Biochemist: Which surface of the target does the binder cover? The target is cytochrome c oxidase subunit II from Cellvibrionales, or possibly one domain of it, and the binder is a nanobody.

Target: MTFKRLLAISGLALCGLNTHAEPAYQACAVCHGANGEGNPAMHAPALAGQSAGYLARQLQHFRSGVRGSHPQDTYGAQMKPMASTLADDAAVKRVADYLAQLPRHNTAANIEADADAGYKQYNMKCGACHGQKGVGNEALNAPALVGVGDAYLNRQMANFKAGIRGSDPKDKFGRQMKMMAATVSDAELQQILAYLNQQN

Starting nanobody: QVQLQESGGGLVQAGGSLRLSCAASGTIDSILLMGWYRQAPGKEREFVATIDDDGDTYYADSVKGRFTISRDNAKNTVYLQMNSLKPEDTAVYYCAVILVGRNPGAYWGQGTQVTVSS

Here is the predicted structure of the unmutated complex.
Amino acid sequence: MTFKRLLAISGLALCGLNTHAEPAYQACAVCHGANGEGNPAMHAPALAGQSAGYLARQLQHFRSGVRGSHPQDTYGAQMKPMASTLADDAAVKRVADYLAQLPRHNTAANIEADADAGYKQYNMKCGACHGQKGVGNEALNAPALVGVGDAYLNRQMANFKAGIRGSDPKDKFGRQMKMMAATVSDAELQQILAYLNQQN
Amino acid sequence: QVQLQESGGGLVQAGGSLRLSCAASGTIDSILLMGWYRQAPGKEREFVATIDDDGDTYYADSVKGRFTISRDNAKNTVYLQMNSLKPEDTAVYYCAVILVGRNPGAYWGQGTQVTVSS
Repeated sequence: MTFKRLLAISGLALCGLNTHAEPAYQACAVCHGANGEGNPAMHAPALAGQSAGYLARQLQHFRSGVRGSHPQDTYGAQMKPMASTLADDAAVKRVADYLAQLPRHNTAANIEADADAGYKQYNMKCGACHGQKGVGNEALNAPALVGVGDAYLNRQMANFKAGIRGSDPKDKFGRQMKMMAATVSDAELQQILAYLNQQN
Repeated sequence: QVQLQESGGGLVQAGGSLRLSCAASGTIDSILLMGWYRQAPGKEREFVATIDDDGDTYYADSVKGRFTISRDNAKNTVYLQMNSLKPEDTAVYYCAVILVGRNPGAYWGQGTQVTVSS
């Protein structure tokens, strides 16, 4: 009777073990973290809680070379061989679905920019597709922008502006982002990121 | 400047139909996306349907199969055909256009009330 407290392992320990079930993600965790929390030092964005459709599409674009093939996309080039370790479309789907179910991590950092101006710019240029609070919209194929990481978002906006990302004819939604990225100045982007960091 | 003119809202019984329209005018270089969002009392504005510059359409799950979006590029006008209306479709419907070029960003109509009685 008194040792039944030692058998409470089913509540605490087993719940943790049940969240690590997807074998196809294990290699990804080296850079993206065991819980999809990302790693800024390795330039790997957080993936936990991201749209499954977006993740699957990006993995397919890396596998096919639609993404990561530009000579100046250093970190996208690293993702091409890693995405190719997924044997088939079913493996891509399992990884995407697994990551989408993980809790989103707070990736907010201090940004010295006007977050109120950022709200206005975000609402004007981004929120119709990415949602008012940056949580994305699966029906519009627009990923979450919160819980991803500021350095990654800055780099992706720069890549869209330069045509390093979103120029392939097979990347329809990347083309839309390339066009919108051209409408956002570097100063406005910092204001937008300051706003998004408040939306955790 | 850029102006949006909405029309077609009103009162309708459940199961009925309405057609919304929205015409964009003014200094417009390119329209990336046109669409409809709605806001019910006490709720946040939500996505309903959009149509992009390739003519591809996107719908919220709650309206798929009942609503149809279309656009007339010669008139810079977007339409929303709303069939099989339900009381939960009651909201103010806002037209939105996403512009690129000289006047970039989202532009919103003033909204038109749609009321579906049971």

Structural biologist: It covers a mostly helical surface. One stretch of the target presents the basic K172 and R175 alongside F173, Q176, M179, M180 and T183, and the rest of the site includes M124, A128, K133, A139 and L140. Numbering runs sequentially along each chain, so the nanobody positions follow no antibody scheme. All the structures and binding outcomes here are computed, with no measured affinities behind them.

Biochemist: Take L32->V, in the nanobody's CDR1. What does the leucine touch?

Structural biologist: It rests against the target's Q176, M179 and M180. The mutant is predicted to bind more weakly than the starting design, and its position on the target is too uncertain to assign contacts. Valine is shorter and branches next to the backbone, so it may fail to reach the methionines.

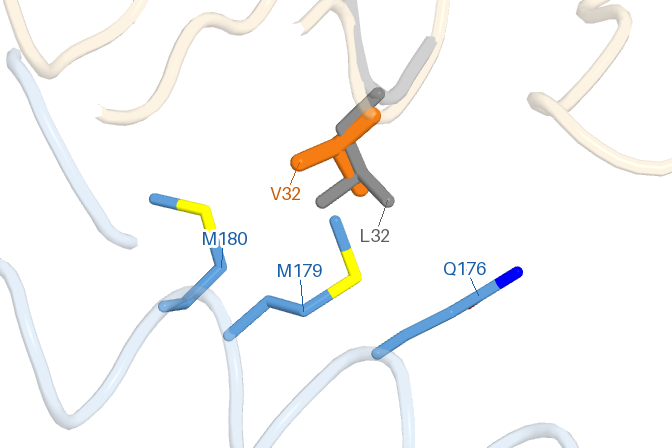
L32->V beside target Q176, M179 and M180, with the old side chain in gray, the new one in orange and target residues in blue. These views use one predicted model apiece and draw its polar contacts as dashes; a bond that most other predictions lack is treated as absent in the text.

Biochemist: What about S30->N, in the same loop?

Structural biologist: S30 has no persistent contact with the target. Predicted binding stays about the same. The asparagine finds no partner either, so exchanging these small polar residues probably matters little to the interface.

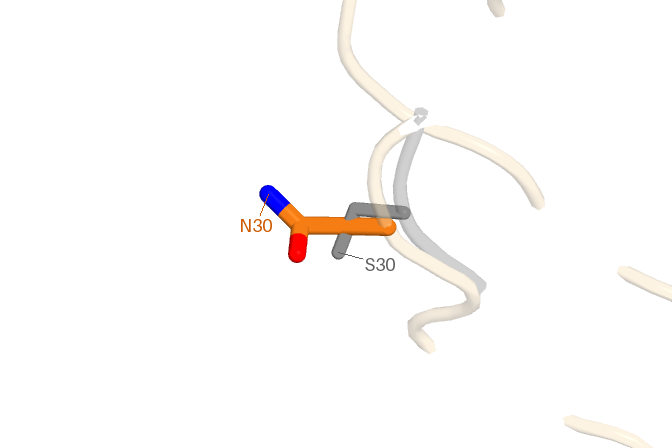
S30->N, with no target residue near enough to be drawn.

Biochemist: In CDR2, D53 forms a salt bridge with the target's R175. What happens with D53->W?

Structural biologist: The modelled interface is about as good as before. The tryptophan lies against target K172, Q176 and M179, while the bridge to R175 goes, as does the one from the neighbouring binder residue D54 to that arginine. New packing plausibly makes up for the lost charge pairing.

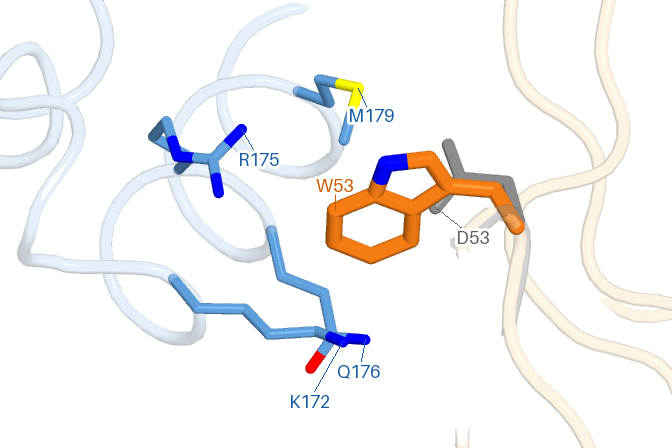
D53->W with target K172, R175, Q176 and M179.

Biochemist: Over in CDR3, P104 sits against the target's T183. How does P104->G fare?

Structural biologist: There is no appreciable change in the prediction. Glycine only grazes T183, but the binder's W108 now meets target A128. The loop may settle a little differently, recovering in one place what it gives up in another.

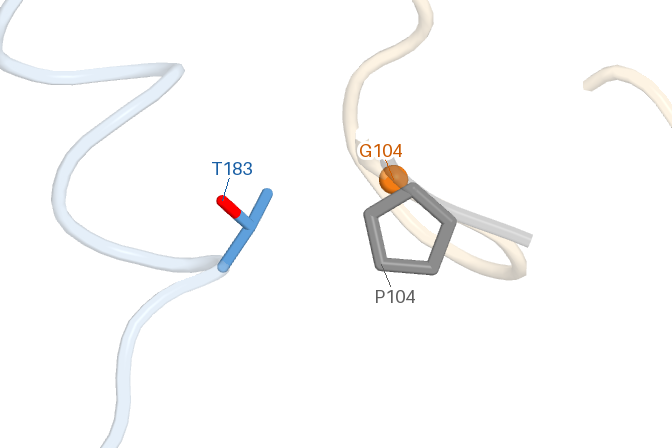
P104->G with target T183.

Biochemist: And D54->V? That aspartate pairs with the target's K172 and R175.

Structural biologist: That mutation is a predicted loss, and no reliable binding arrangement emerges. Valine cannot pair with a positive charge, so the likely cost is leaving the lysine and arginine without this partner. Its branched shape could also strain the loop.

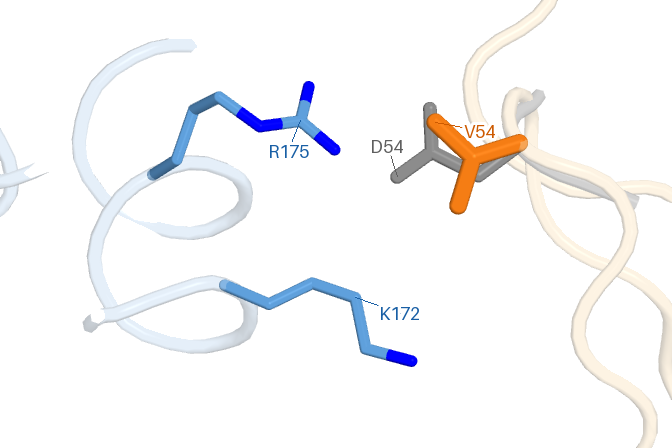
D54->V with target K172 and R175.

Biochemist: D56 both leans on the target's K172 and forms a salt bridge with it. What does D56->N do?

Structural biologist: The mutant is predicted to bind far more weakly, and the model cannot place it with confidence. Asparagine keeps nearly the size and shape of aspartate, along with some capacity for hydrogen bonding, but it is neutral. That points to the negative charge beside K172 as the feature this position needs.

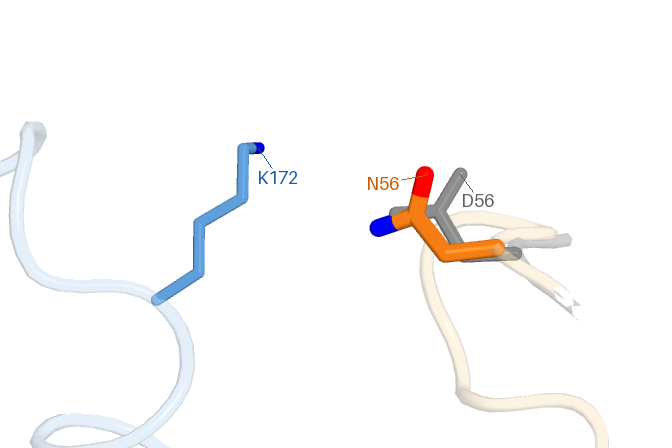
D56->N with target K172.

Biochemist: Back at position 53, what if D53->F replaces the aspartate that pairs with target R175?

Structural biologist: Predicted binding is essentially level with the working design, which is still the starting sequence. The phenyl ring packs against target R175, Q176 and M179. Arginine and glutamine offer flat groups and methylene stretches that a ring can lie on, so this looks like another even trade of charge pairing for packing.

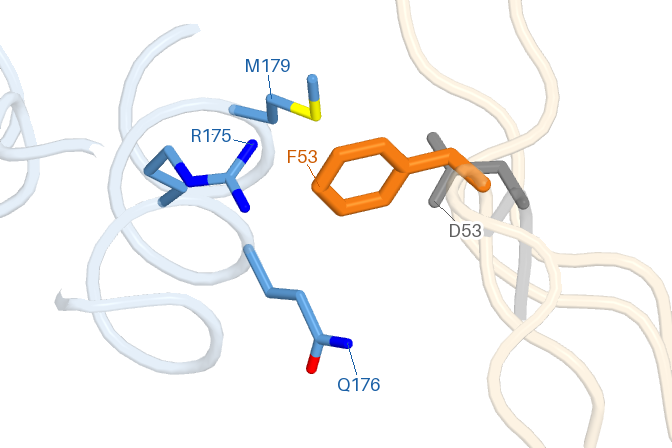
D53->F with target R175, Q176 and M179.

Biochemist: What comes of N103->G, in CDR3?

Structural biologist: N103 makes no lasting contact with the target. This mutant is predicted to bind more tightly, and it becomes the working design. The glycine does not engage the target either, but the binder's V100, already against M179, now reaches M180 too. Glycine allows backbone angles that other residues find costly, so it may let the loop sit more snugly on the methionines.

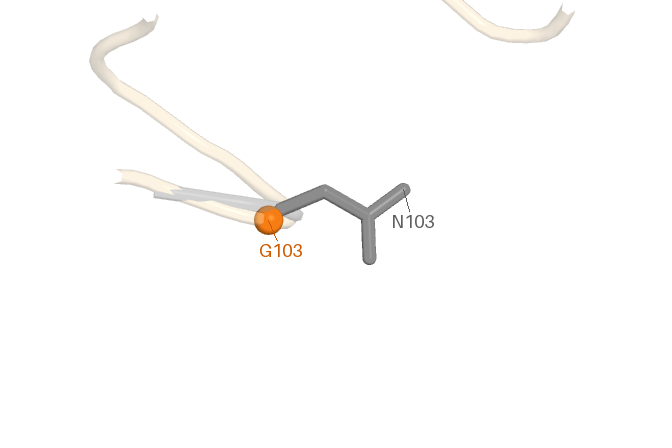
N103->G, with no target residue within drawing range.

Biochemist: With G103 carried forward, consider L32->F. The leucine is still against target Q176, M179 and M180.

Structural biologist: The modelled interface deteriorates sharply, leaving no dependable pose. A rigid ring may be too bulky for the space against that helix. Since the smaller valine is also a predicted loss, I infer that this spot selects for leucine's size and shape, and that being hydrophobic is not enough.

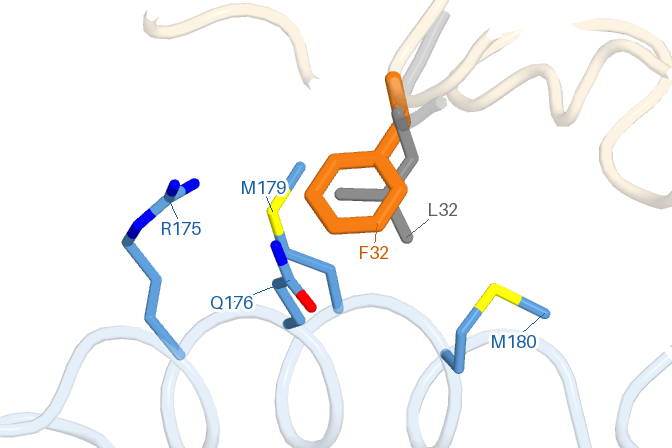
L32->F laid onto the earlier design's pose, with target R175, Q176, M179 and M180.

Biochemist: How about D53->Y, again in place of the salt bridge to target R175?

Structural biologist: It comes out roughly even in predicted binding, so the working design keeps its aspartate. Tyrosine rests on target M179, and elsewhere the binder's I98 picks up target A128. Tryptophan, phenylalanine and tyrosine all reach M179 without a net benefit, which suggests that position 53 can use either the arginine's charge or the nonpolar surface beside it.

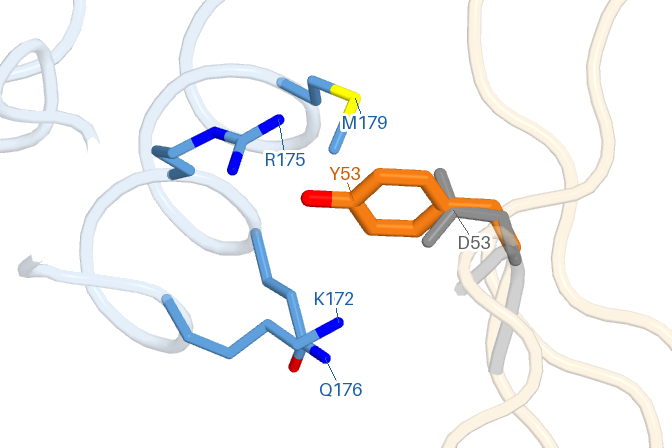
D53->Y with target K172, R175, Q176 and M179.

Biochemist: What does P104->T do, where the proline contacts the target's T183?

Structural biologist: It brings a large predicted loss, with the placement of the nanobody left in doubt. Glycine was tolerated here, though before G103 was present, so the proline ring does not seem indispensable in itself. Threonine's branched, polar side chain may fit poorly, or the loop may depend more on proline once its neighbour is a flexible glycine. These mutants cannot separate the two ideas.

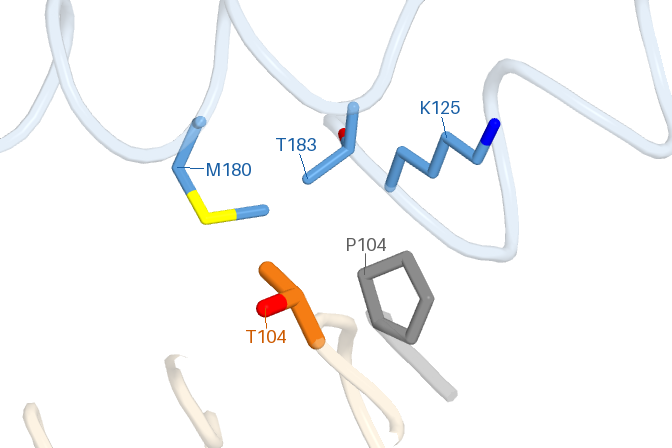
P104->T with target K125, M180 and T183.

Biochemist: L99, also in CDR3, only brushes the target's M180. What is the result of L99->A?

Structural biologist: The mutant is predicted to bind much worse, and it has no well-defined position on the target. So faint a contact does not explain that. The leucine may instead support the shape of CDR3, holding its neighbours I98 and V100 toward the target.

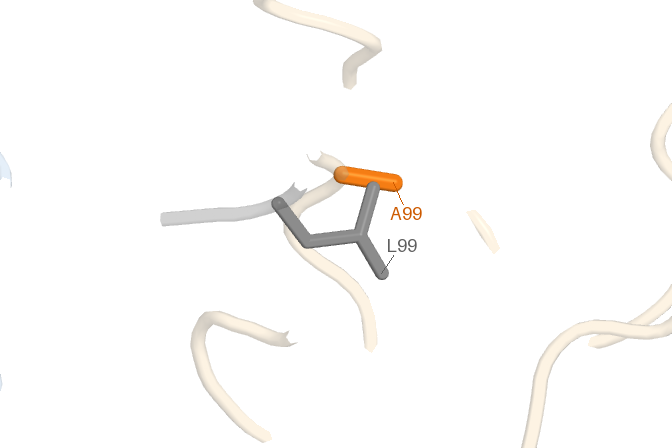
L99->A laid onto the earlier design's pose, with no target residue close enough to show.

Biochemist: Returning to CDR2, D52 has a salt bridge to the target's K172 and a hydrogen bond to Q176. What about D52->P?

Structural biologist: Binding is predicted to be weaker. Proline makes only glancing contact with Q176 and cannot pair with K172. The binder's D54 also loses its bridges to K172 and R175, and its Y37 stops packing against target A128. Besides removing a charge, proline probably distorts the loop enough to move other residues off their partners.

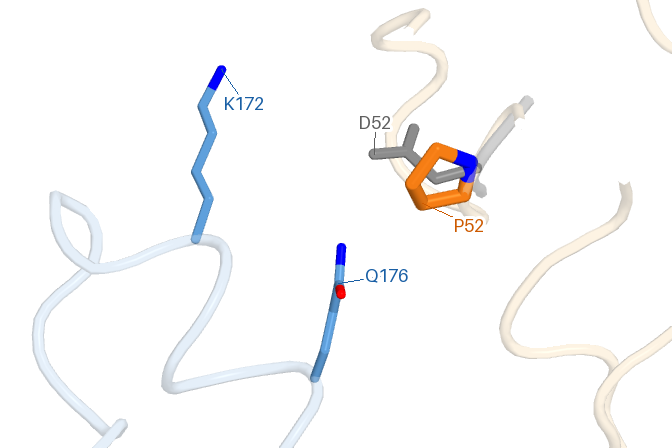
D52->P with target K172 and Q176.

Biochemist: And D52->N, at that same aspartate facing target K172 and Q176?

Structural biologist: Here the modelled interface deteriorates greatly, and no pose is trustworthy enough to read contacts from. An amide could in principle still hydrogen bond to Q176, but it cannot form the salt bridge. Both replacements remove the charge and both are predicted losses, so the carboxylate probably matters. The contacts do not tell us why asparagine fares worse than proline.

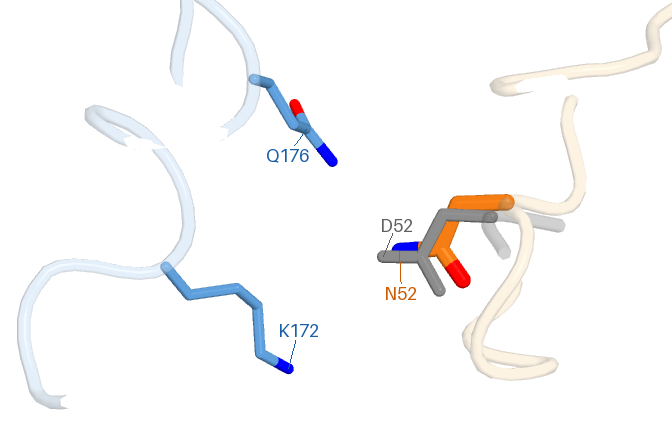
D52->N with target K172 and Q176.

Biochemist: What happens with Y58->L? In the working design, that CDR2 tyrosine lies against the target's F173.

Structural biologist: The prediction hardly moves, and the mutation is not kept. Leucine settles on target L140 instead, while the binder's T50 loses its contact with L140 and D52 loses its hydrogen bond to Q176. This hydrophobic patch appears to accept an aliphatic side chain as well as an aromatic one, with the rearrangements roughly cancelling.

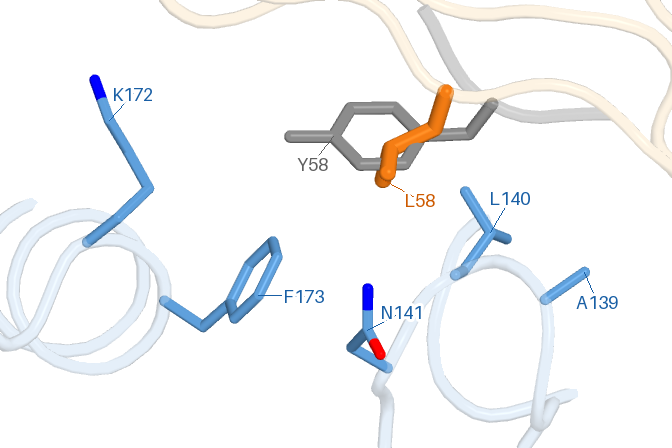
Y58->L with target A139, L140, N141, K172 and F173.

Biochemist: Then there is T50->G, in CDR2, where the threonine packs against the target's L140.

Structural biologist: That gives a large predicted gain, and the mutant becomes the working design. Glycine has no steady contact with the target, while the binder's I98 gains one with A128. That contact also appears with D53->Y, without a benefit, so it is unlikely to be the whole explanation. Threonine may have crowded L140 or held a hydroxyl against its nonpolar surface, and removing it could let the proteins seat better. The contacts alone do not settle it.

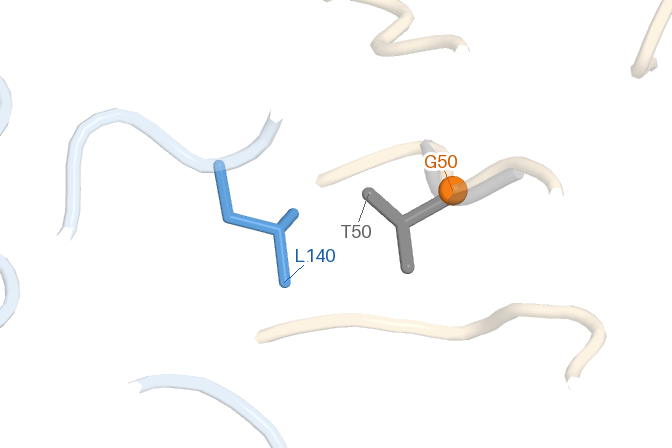
T50->G with target L140.

Biochemist: So which design is best overall?

Structural biologist: The one combining N103->G and T50->G. It is predicted to bind far more tightly than the starting nanobody, and its interface is modelled with confidence.

Final nanobody: QVQLQESGGGLVQAGGSLRLSCAASGTIDSILLMGWYRQAPGKEREFVAGIDDDGDTYYADSVKGRFTISRDNAKNTVYLQMNSLKPEDTAVYYCAVILVGRGPGAYWGQGTQVTVSS

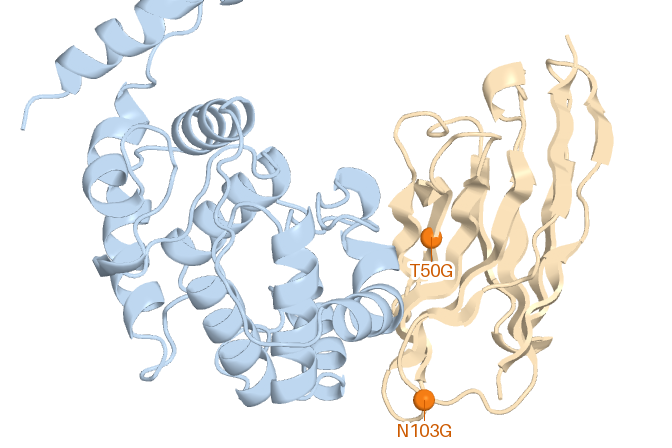
The whole final complex, with the target in pale blue, the binder in pale orange and the changed positions, 50 and 103, as orange spheres.

Biochemist: What does this target want from a binder, then?

Structural biologist: The predictions favor aspartates at binder positions 52, 54 and 56, facing the target's basic K172 and R175. Position 53 is more permissive, taking aspartate or an aromatic ring. Against target Q176 and M179 they favor leucine at 32, with V100 covering M179 and M180 and L99 probably supporting CDR3. Position 58 accepts tyrosine or leucine near target L140 and F173, and proline serves at 104 against T183. Glycine is preferred at 50 and 103, where it seems to help other residues fit.

The final model also has the binder's F47 on target A139 and L140, Y37 and I98 on A128, E44 paired with K133, and a backbone hydrogen bond from A106 to M124, though no mutant tests those binder positions. The predictions argue against neutralizing the aspartates at 52, 54 or 56, putting valine or phenylalanine at 32, trimming L99 to alanine, or placing threonine at 104 beside G103.